The starting design was an antibody Fv modelled against the helices and an adjoining loop of DNA polymerase III subunit theta from Escherichia coli O157:H7.

Target sequence: MLKNLAKLDQTEMDKVNVDLAAAGVAFKERYNMPVIAEAVEREQPEHLRSWFRERLIAHRLASVNLSRLPYEPKLK

Starting design: VH: QVQLQESGPGLVKPSQTLSLTCSFSGFSDSNFFYGLGWIRQPSGKGLEWLAHIFVFDITEYNPSLKSRLTISKDTSKNQVSLKITSVTAADTAVYFCARSLFLNFRVPSWGQGTLVTVSS VL: DIQMTQSTSSLSASVGDRVTITCRASQSIIIDLNWYQQKPGKAVKLLIYWTSRLHSGVPSRFSGSGSGTDYTLTISSLQQEDFATYFCQQGLLLPLTFGQGTKLEIK

This is the structural model for those sequences.
């Protein structure tokens, strides 16, 4: 129990990493790369999965208006 | 330890093309979620985003300026460049190189800025 | 485009004062509101991201709050080095857009 109190800065870093994972899902979805959002969610720490879902919604919204790739992906 | 340093002409005449270069270091090209680009500030005015180049050379431009802007990256030289065509006095500003996250769009790293004056 | 408005262009304050700077978005930006500090001749410095999260190295006297369209930056006890211009910026959608800035001046 007490060992987890020393991880307060690590908890903040974990939130950043979970946000980046959600951005990766939205990116792959936008550009037709293979991804299963639910699988990526299950890889996140259990207590941060609601944060993952919230960030994924925001990133999906933002990704709609992104420019096309300058070339066609191999796996399109 | 991220470092961004702008280089520009200082003075440009109207109707010419303004060319800017940013040398960068202290981060890996393999960082998937970061992009490099340009933000400017006219004297005594607010900040205006111009363009960024992101992963897989995805380029994004401010729509109000898009027809005049070209951004490019030269990975072999660790440089990102911006060209602005057909400049006028309205393009006089301090130009900042900036590193931002993709899809989060916060800007944790900025250069010191370089002043460009458009004058006859 | 999402417009960002800082209704106050300058504030005068003294060392030790509590200062609040406001920012309004033209539409909801969820929590994707960032604050920056700008001093002449220096690189712009990220202070706060995601409305309330302090960037690395930023003193704890800085704090942020808000949601939806209305956001605030607070400096709880002003220090000499805090006199600068402060910008808000929405990080939700392109184009990136900034508030006009609020210049914090010594009284």
């Amino acid at each position: 129990m007490l060992k987890n109190l020393a991880k307060l800065d690590q908890t903040e870093m974990d939130k950043v990493n979970v946000d980046l994972a959600a951005a990766g899902v939205a990116f792959k979805e936008r550009y037709n790369m293979p991804v299963i959002a639910e699988a990526v969610e299950r890889e996140q720490p259990e207590h941060l999965r609601s944060w993952f879902r919230e960030r994924l919604i925001a990133h999906r919204l933002a990704s709609v208006n992104l420019s096309r790739l300058p070339y066609e992906p191999k796996l399109k | 330890q991220v470092q961004l340093q702008e280089s520009g002409p200082g003075l440009v005449k109207p109707s010419q093309t303004l060319s800017l270069t940013c040398s960068f270091s202290g981060f890996s090209d393999s960082n998937f979620f970061y992009g490099l680009g340009w933000i400017r500030q006219p004297s005594g005015k607010g900040l205006e985003w111009l363009a960024h180049i992101f992963v897989f050379d995805i380029t994004e431009y401010n729509p109000s300026l898009k027809s005049r802007l070209t951004i490019s990256k030269d990975t072999s030289k660790n440089q990102v460049s911006l060209k602005i065509t057909s400049v006028t006095a309205a393009d006089t500003a301090v130009y900042f190189c900036a590193r931002s996250l993709f899809l989060n769009f916060r800007v944790p790293s900025w250069g010191q800025g370089t002043l460009v004056t458009v004058s006859s | 485009d999402i417009q960002m408005t800082q209704s106050t262009s300058s504030l005068s304050a003294s060392v030790g004062d509590r200062v609040t700077i406001t920012c309004r978005a033209s539409q909801s930006i969820i929590i994707d509101l960032n604050w920056y500090q700008q001093k002449p001749g220096k690189a712009v410095k990220l202070l706060i991201y995601w409305t309330s999260r302090l960037h690395s190295g930023v003193p704890s006297r800085f704090s942020g709050s808000g949601s939806g369209t209305d956001y605030t930056l607070t400096i709880s006890s002003l220090q000499q080095e805090d006199f600068a211009t402060y910008f808000c910026q929405q990080g939700l959608l392109l184009p990136l857009t900034f508030g006009q800035g609020t210049k914090l001046e010594i009284k």

All structures were predicted, and each effect on binding came from a calculation on the interface rather than from an experiment. Numbering is sequential along each chain; H: and L: mark the binder's heavy and light chains, and unprefixed residues are the target's.

H:Val55, H:Phe56, H:Ile58, H:Phe102 and H:Leu103 surrounded Phe27, while H:Glu60 hydrogen-bonded to Ser67 in the loop. In the light chain, L:Ile31 and L:Trp50 lay against Trp51, and L:Asp32 formed a salt bridge with Arg55. This design was the first reference.

The first mutant had aspartate in place of H:Ser30 and tryptophan in place of both H:Phe32 and H:Val55. Of the old residues, only the valine had a steady contact, with Phe27. The predicted effect was neutral, and the reference stood. H:Trp32 covered Ala23, Gly24 and Phe27, and H:Trp55 reached Phe27 and Leu75. However, H:Phe56 left Phe27 and L:Trp50 left Arg55, so gains and losses may have cancelled.

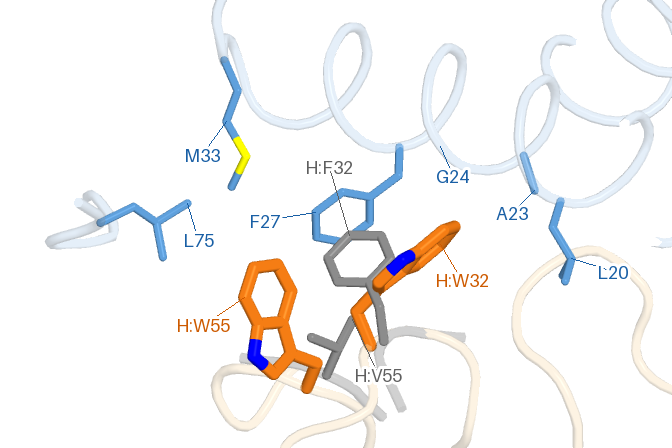
Tryptophan in place of H:Phe32 and H:Val55 near Ala23, Gly24, Phe27 and Leu75, with old side chains gray, new ones orange and target residues blue. These views use one predicted model apiece and draw its polar contacts as dashes; the description keeps to bonds found in a majority of the models.

Next came tyrosine in place of both H:Phe56, which touched Phe27, Met33 and Tyr71, and L:Ile31, which touched Trp51. The predicted effect was negative. The mutant could not be placed reliably on the target, so its contacts offered no explanation.

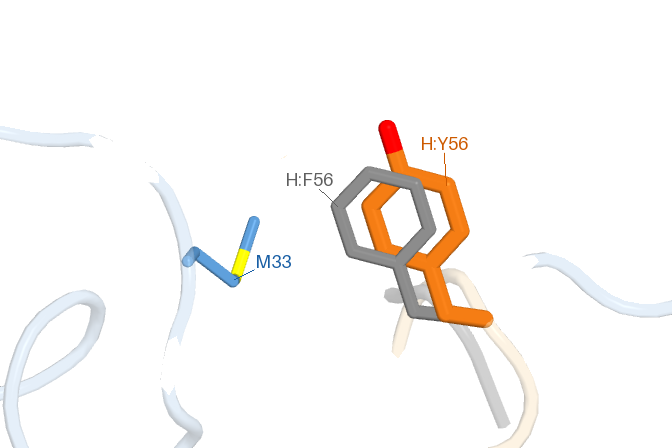
Tyrosine in place of H:Phe56 near Met33, with the old binder overlaid on the new pose.

Aspartate in place of H:Asn31 and tryptophan in place of H:Phe32, both previously without steady contacts, were combined with leucine in place of L:Ile30, which rested on Ala58. With a positive predicted effect, this mutant became the reference. L:Leu30 kept Ala58, H:Asp31 found no partner, and H:Trp32 settled over Gly24 and Phe27. The broad indole plausibly filled the space beside a glycine, although it was never tested alone and the first mutant had carried it without net gain.

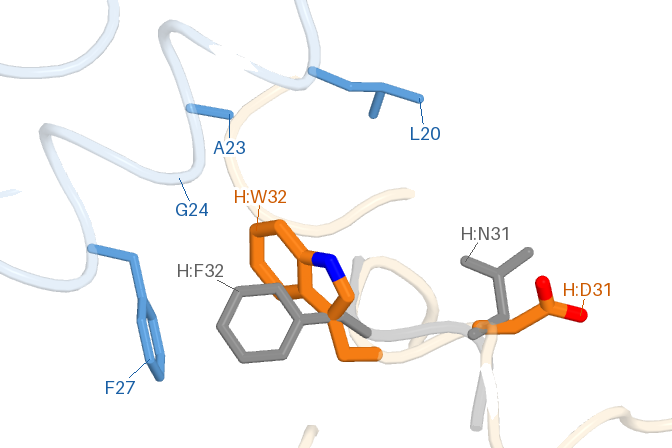
Tryptophan in place of H:Phe32 and aspartate in place of H:Asn31, shown with Gly24 and Phe27.

Another mutant put leucine in place of H:Asp57, which grazed Pro70, and methionine in place of H:Leu103, which nestled among Ala23, Phe27, His59, Ala62, Ser63 and Leu66. The prediction was negative. H:Leu57 still only brushed Pro70, and H:Met103 occupied much the same pocket, but H:Asn104 lost its bond to Asp19 and L:Ile31 left Trp51. The longer methionine may have nudged the interface out of register.

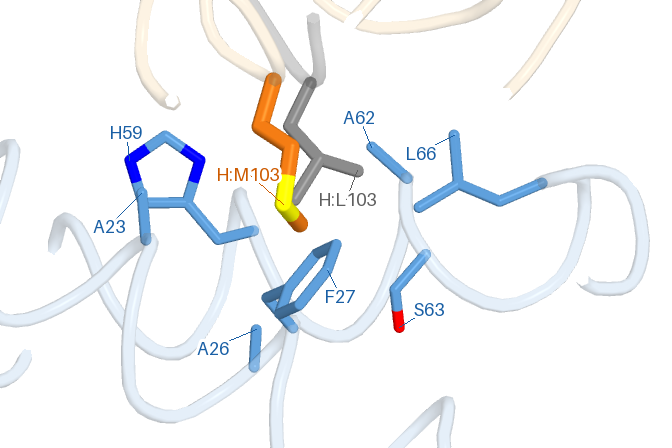
Methionine in place of H:Leu103 among Ala23, Phe27, His59 and Leu66.

Arginine in place of H:Leu103, in that same pocket, was paired with phenylalanine in place of L:Trp50, which spanned Lys15, Val16, Asp19, Trp51 and Arg55. The predicted effect was strongly negative, and no dependable pose emerged. Burying a charge in a largely nonpolar pocket and shrinking a broad aromatic contact could each have been costly.

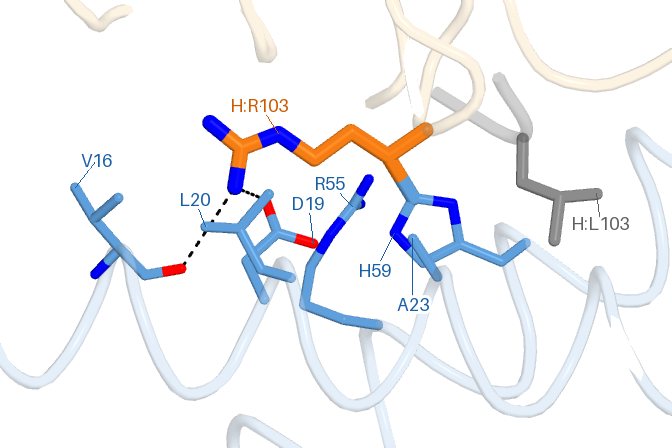
Arginine in place of H:Leu103 near Asp19, Ala23 and His59, with the old binder laid onto the new pose.

Isoleucine in place of L:Leu93, which contacted Leu61 and Ala62, was tested alone. Its computed effect was negative. The isoleucine kept only Ala62, and H:Thr59 lost its backbone bond to Ser67. Branching closer to the backbone probably cost the reach to Leu61, despite the unchanged size.

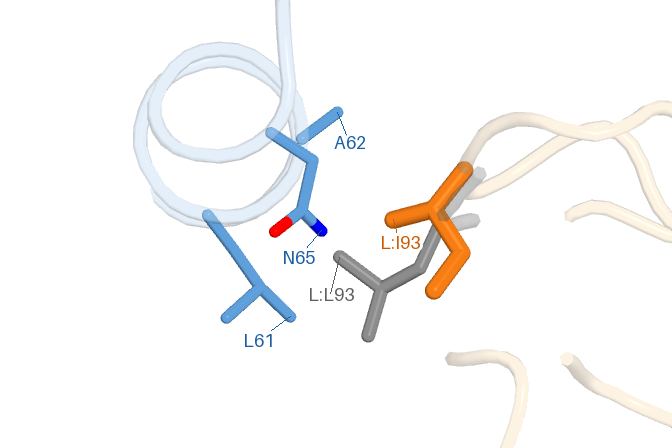
Isoleucine in place of L:Leu93 beside Leu61, Ala62 and Asn65.

Isoleucine in place of H:Phe56, which leaned on Phe27, came with threonine in place of H:Glu60, which lay on Leu66 and bonded to both the backbone and side chain of Ser67. The effect was predicted to be negative. The binder adopted a different pose, with H:Thr60 on Val16 and H:Ile56 skimming Leu20, Ala23 and His59. This suggested that one or both old residues had helped set the orientation.

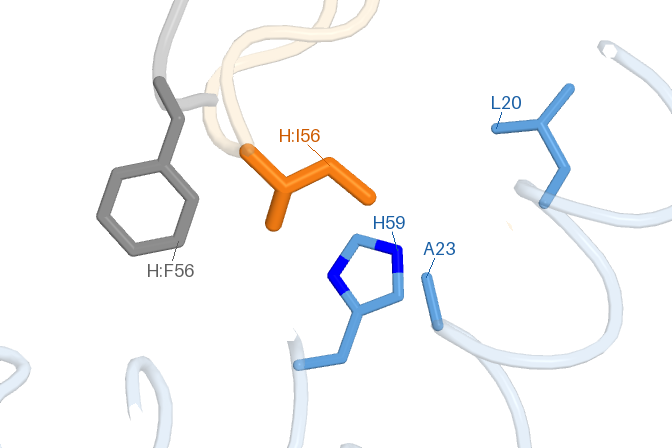
Isoleucine in place of H:Phe56 near Leu20, Ala23 and His59, with the old binder superimposed on the new pose.

Tryptophan in place of H:Phe56, on Phe27, was then joined by valine in place of L:Arg53, which grazed Lys15. Predicted binding was essentially unchanged, and neither was kept. H:Trp56 shifted to Met33 and Leu69, and L:Val53 met Glu12. The loss of the bond from H:Asn104 to Asp19 perhaps offset the new contacts.

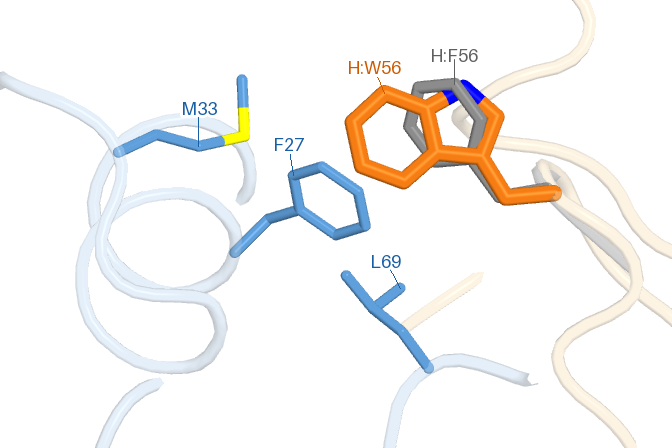
Tryptophan in place of H:Phe56 near Phe27, Met33 and Leu69, with the old binder overlaid on the new pose.

The next mutant had glutamate in place of H:Asn104, which hydrogen-bonded to Asp19 and Arg55, and methionine in place of H:Phe105, which scarcely reached Ala62. A large negative effect was predicted. The placement was uncertain, but repulsion between the new glutamate and Asp19 was a plausible cause.

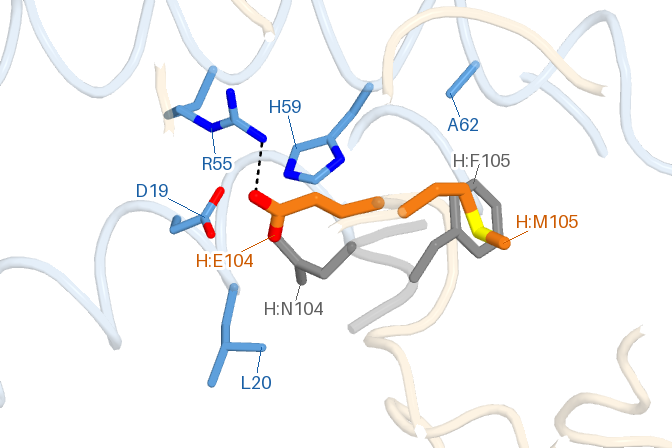
Glutamate in place of H:Asn104 and methionine in place of H:Phe105, shown with Asp19, Arg55 and Ala62.

Leucine in place of H:Thr59 and tryptophan in place of H:Glu60 altered two hydrogen-bonding partners of Ser67, the threonine having used its backbone. The prediction came out strongly negative, with no trustworthy pose. A bulky indole probably could not replace the carboxylate's bonds, consistent with the earlier threonine mutant, though H:Glu60 was never changed alone.

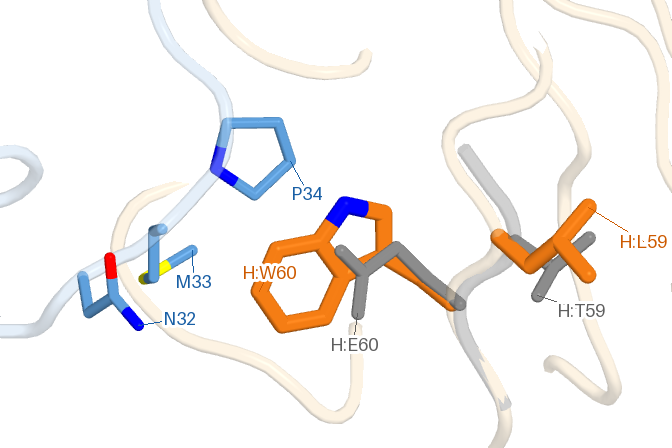
Tryptophan in place of H:Glu60 and leucine in place of H:Thr59 near Asn32, Met33 and Pro34, with the old binder laid onto the new pose.

Tryptophan in place of H:Val55, which touched Phe27, was tried with serine in place of L:Arg53, which brushed Lys15. The predicted effect was slightly positive, and both entered the reference. H:Trp55 had no steady partner and L:Ser53 only grazed Glu12, so the contacts left the small gain unexplained.

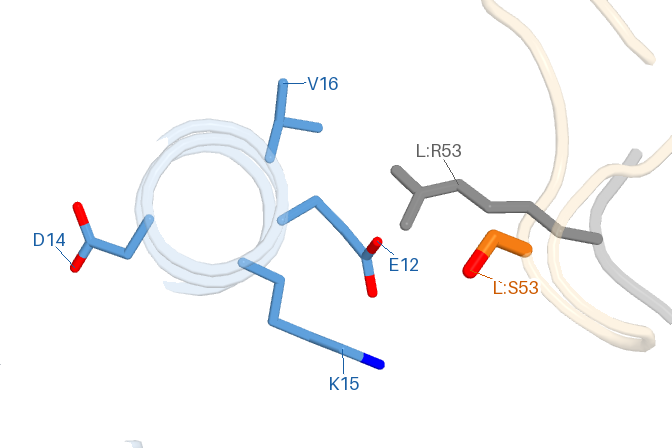
Serine in place of L:Arg53 near Glu12 and Lys15.

Arginine in place of H:Leu101 changed a residue with no lasting target contact. This single substitution had a positive predicted effect and was carried forward. H:Arg101 formed a salt bridge with Asp19, while H:Asn104 gave up that partner and H:Leu103 lost Leu66 and its backbone bond to His59. The charge pair apparently outweighed those losses.

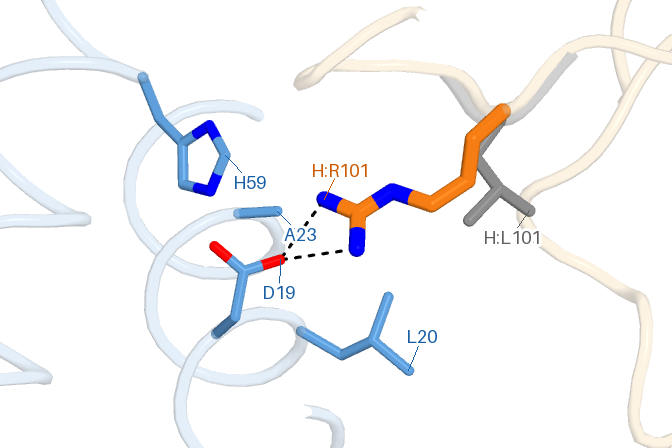
Arginine in place of H:Leu101 near Asp19, Leu20 and His59.

Three substitutions followed together: tryptophan in place of H:Phe33, which lay on Leu20 and Ala23; threonine in place of H:Asp57, which skimmed Pro70; and glutamate in place of L:Asp32, the partner of Arg55. The predicted effect was probably negative, so the reference stayed. The salt bridge survived, but H:Trp33 lost Ala23 and H:Thr57 held no contact. Since H:Trp32 and H:Trp55 gained contacts, the cause was unclear.

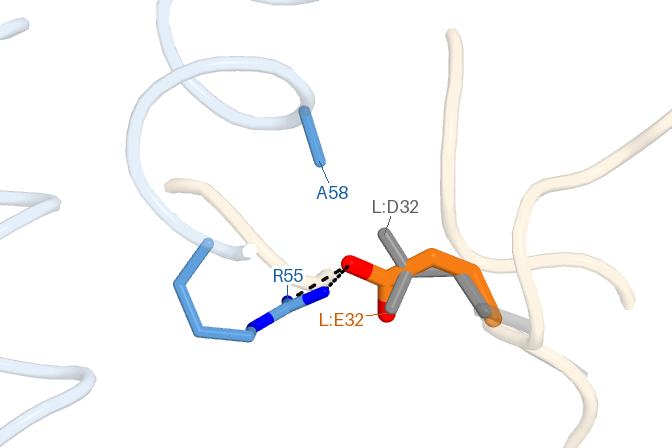
Glutamate in place of L:Asp32 beside Arg55 and Ala58.

Aspartate in place of H:Ser30, which had no steady partner, was combined with serine in place of H:Asn104, by now only marginally touching Arg55 and His59. The computed effect was positive, and both were kept. H:Ser104 hydrogen-bonded to Arg55, while H:Asp30 remained free. The shorter polar side chain may have fitted better once H:Arg101 held Asp19, though neither substitution was isolated.

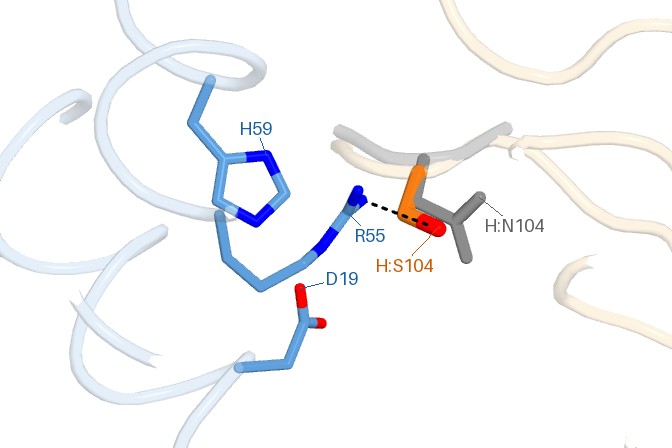
Serine in place of H:Asn104 near Asp19, Arg55 and His59.

That mutant was the best overall, with predicted binding far better than at the start and a moderately confident modelled interface. It carried H:Asp30, H:Asp31, H:Trp32, H:Trp55, H:Arg101, H:Ser104, L:Leu30 and L:Ser53.

Final design: VH: QVQLQESGPGLVKPSQTLSLTCSFSGFSDDDWFYGLGWIRQPSGKGLEWLAHIFWFDITEYNPSLKSRLTISKDTSKNQVSLKITSVTAADTAVYFCARSRFLSFRVPSWGQGTLVTVSS VL: DIQMTQSTSSLSASVGDRVTITCRASQSILIDLNWYQQKPGKAVKLLIYWTSSLHSGVPSRFSGSGSGTDYTLTISSLQQEDFATYFCQQGLLLPLTFGQGTKLEIK

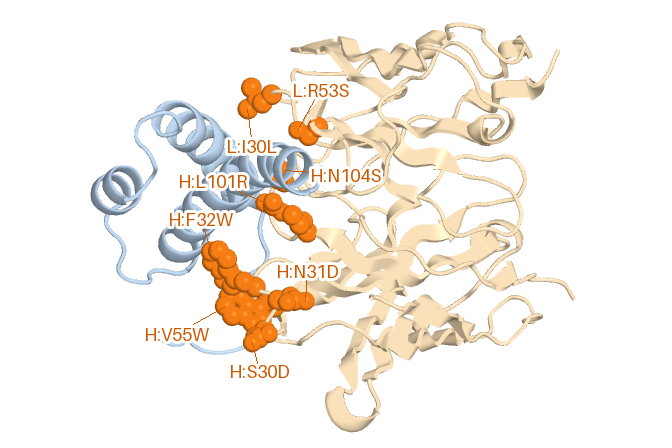
The whole final complex, with the target pale blue, the binder pale orange and side chains that differ from the start as orange spheres.

Against this target, the predictions favored a nonpolar center: H:Phe56, H:Ile58 and H:Phe102 around Phe27, a broad aromatic at H:32 over Ala23 and Gly24, and leucines at H:103 and L:93 beside Ala62. L:Trp50 added a wide contact from Lys15 across to Trp51. Around these they favored matched polar partners: H:Arg101 for Asp19, L:Asp32 and a small hydroxyl side chain at H:104 for Arg55, and H:Glu60 for Ser67. They disfavored isoleucine at L:93 and, on evidence from combined substitutions only, a long or charged residue at H:103, a smaller ring at L:50, an acid at H:104 and loss of the carboxylate at H:60.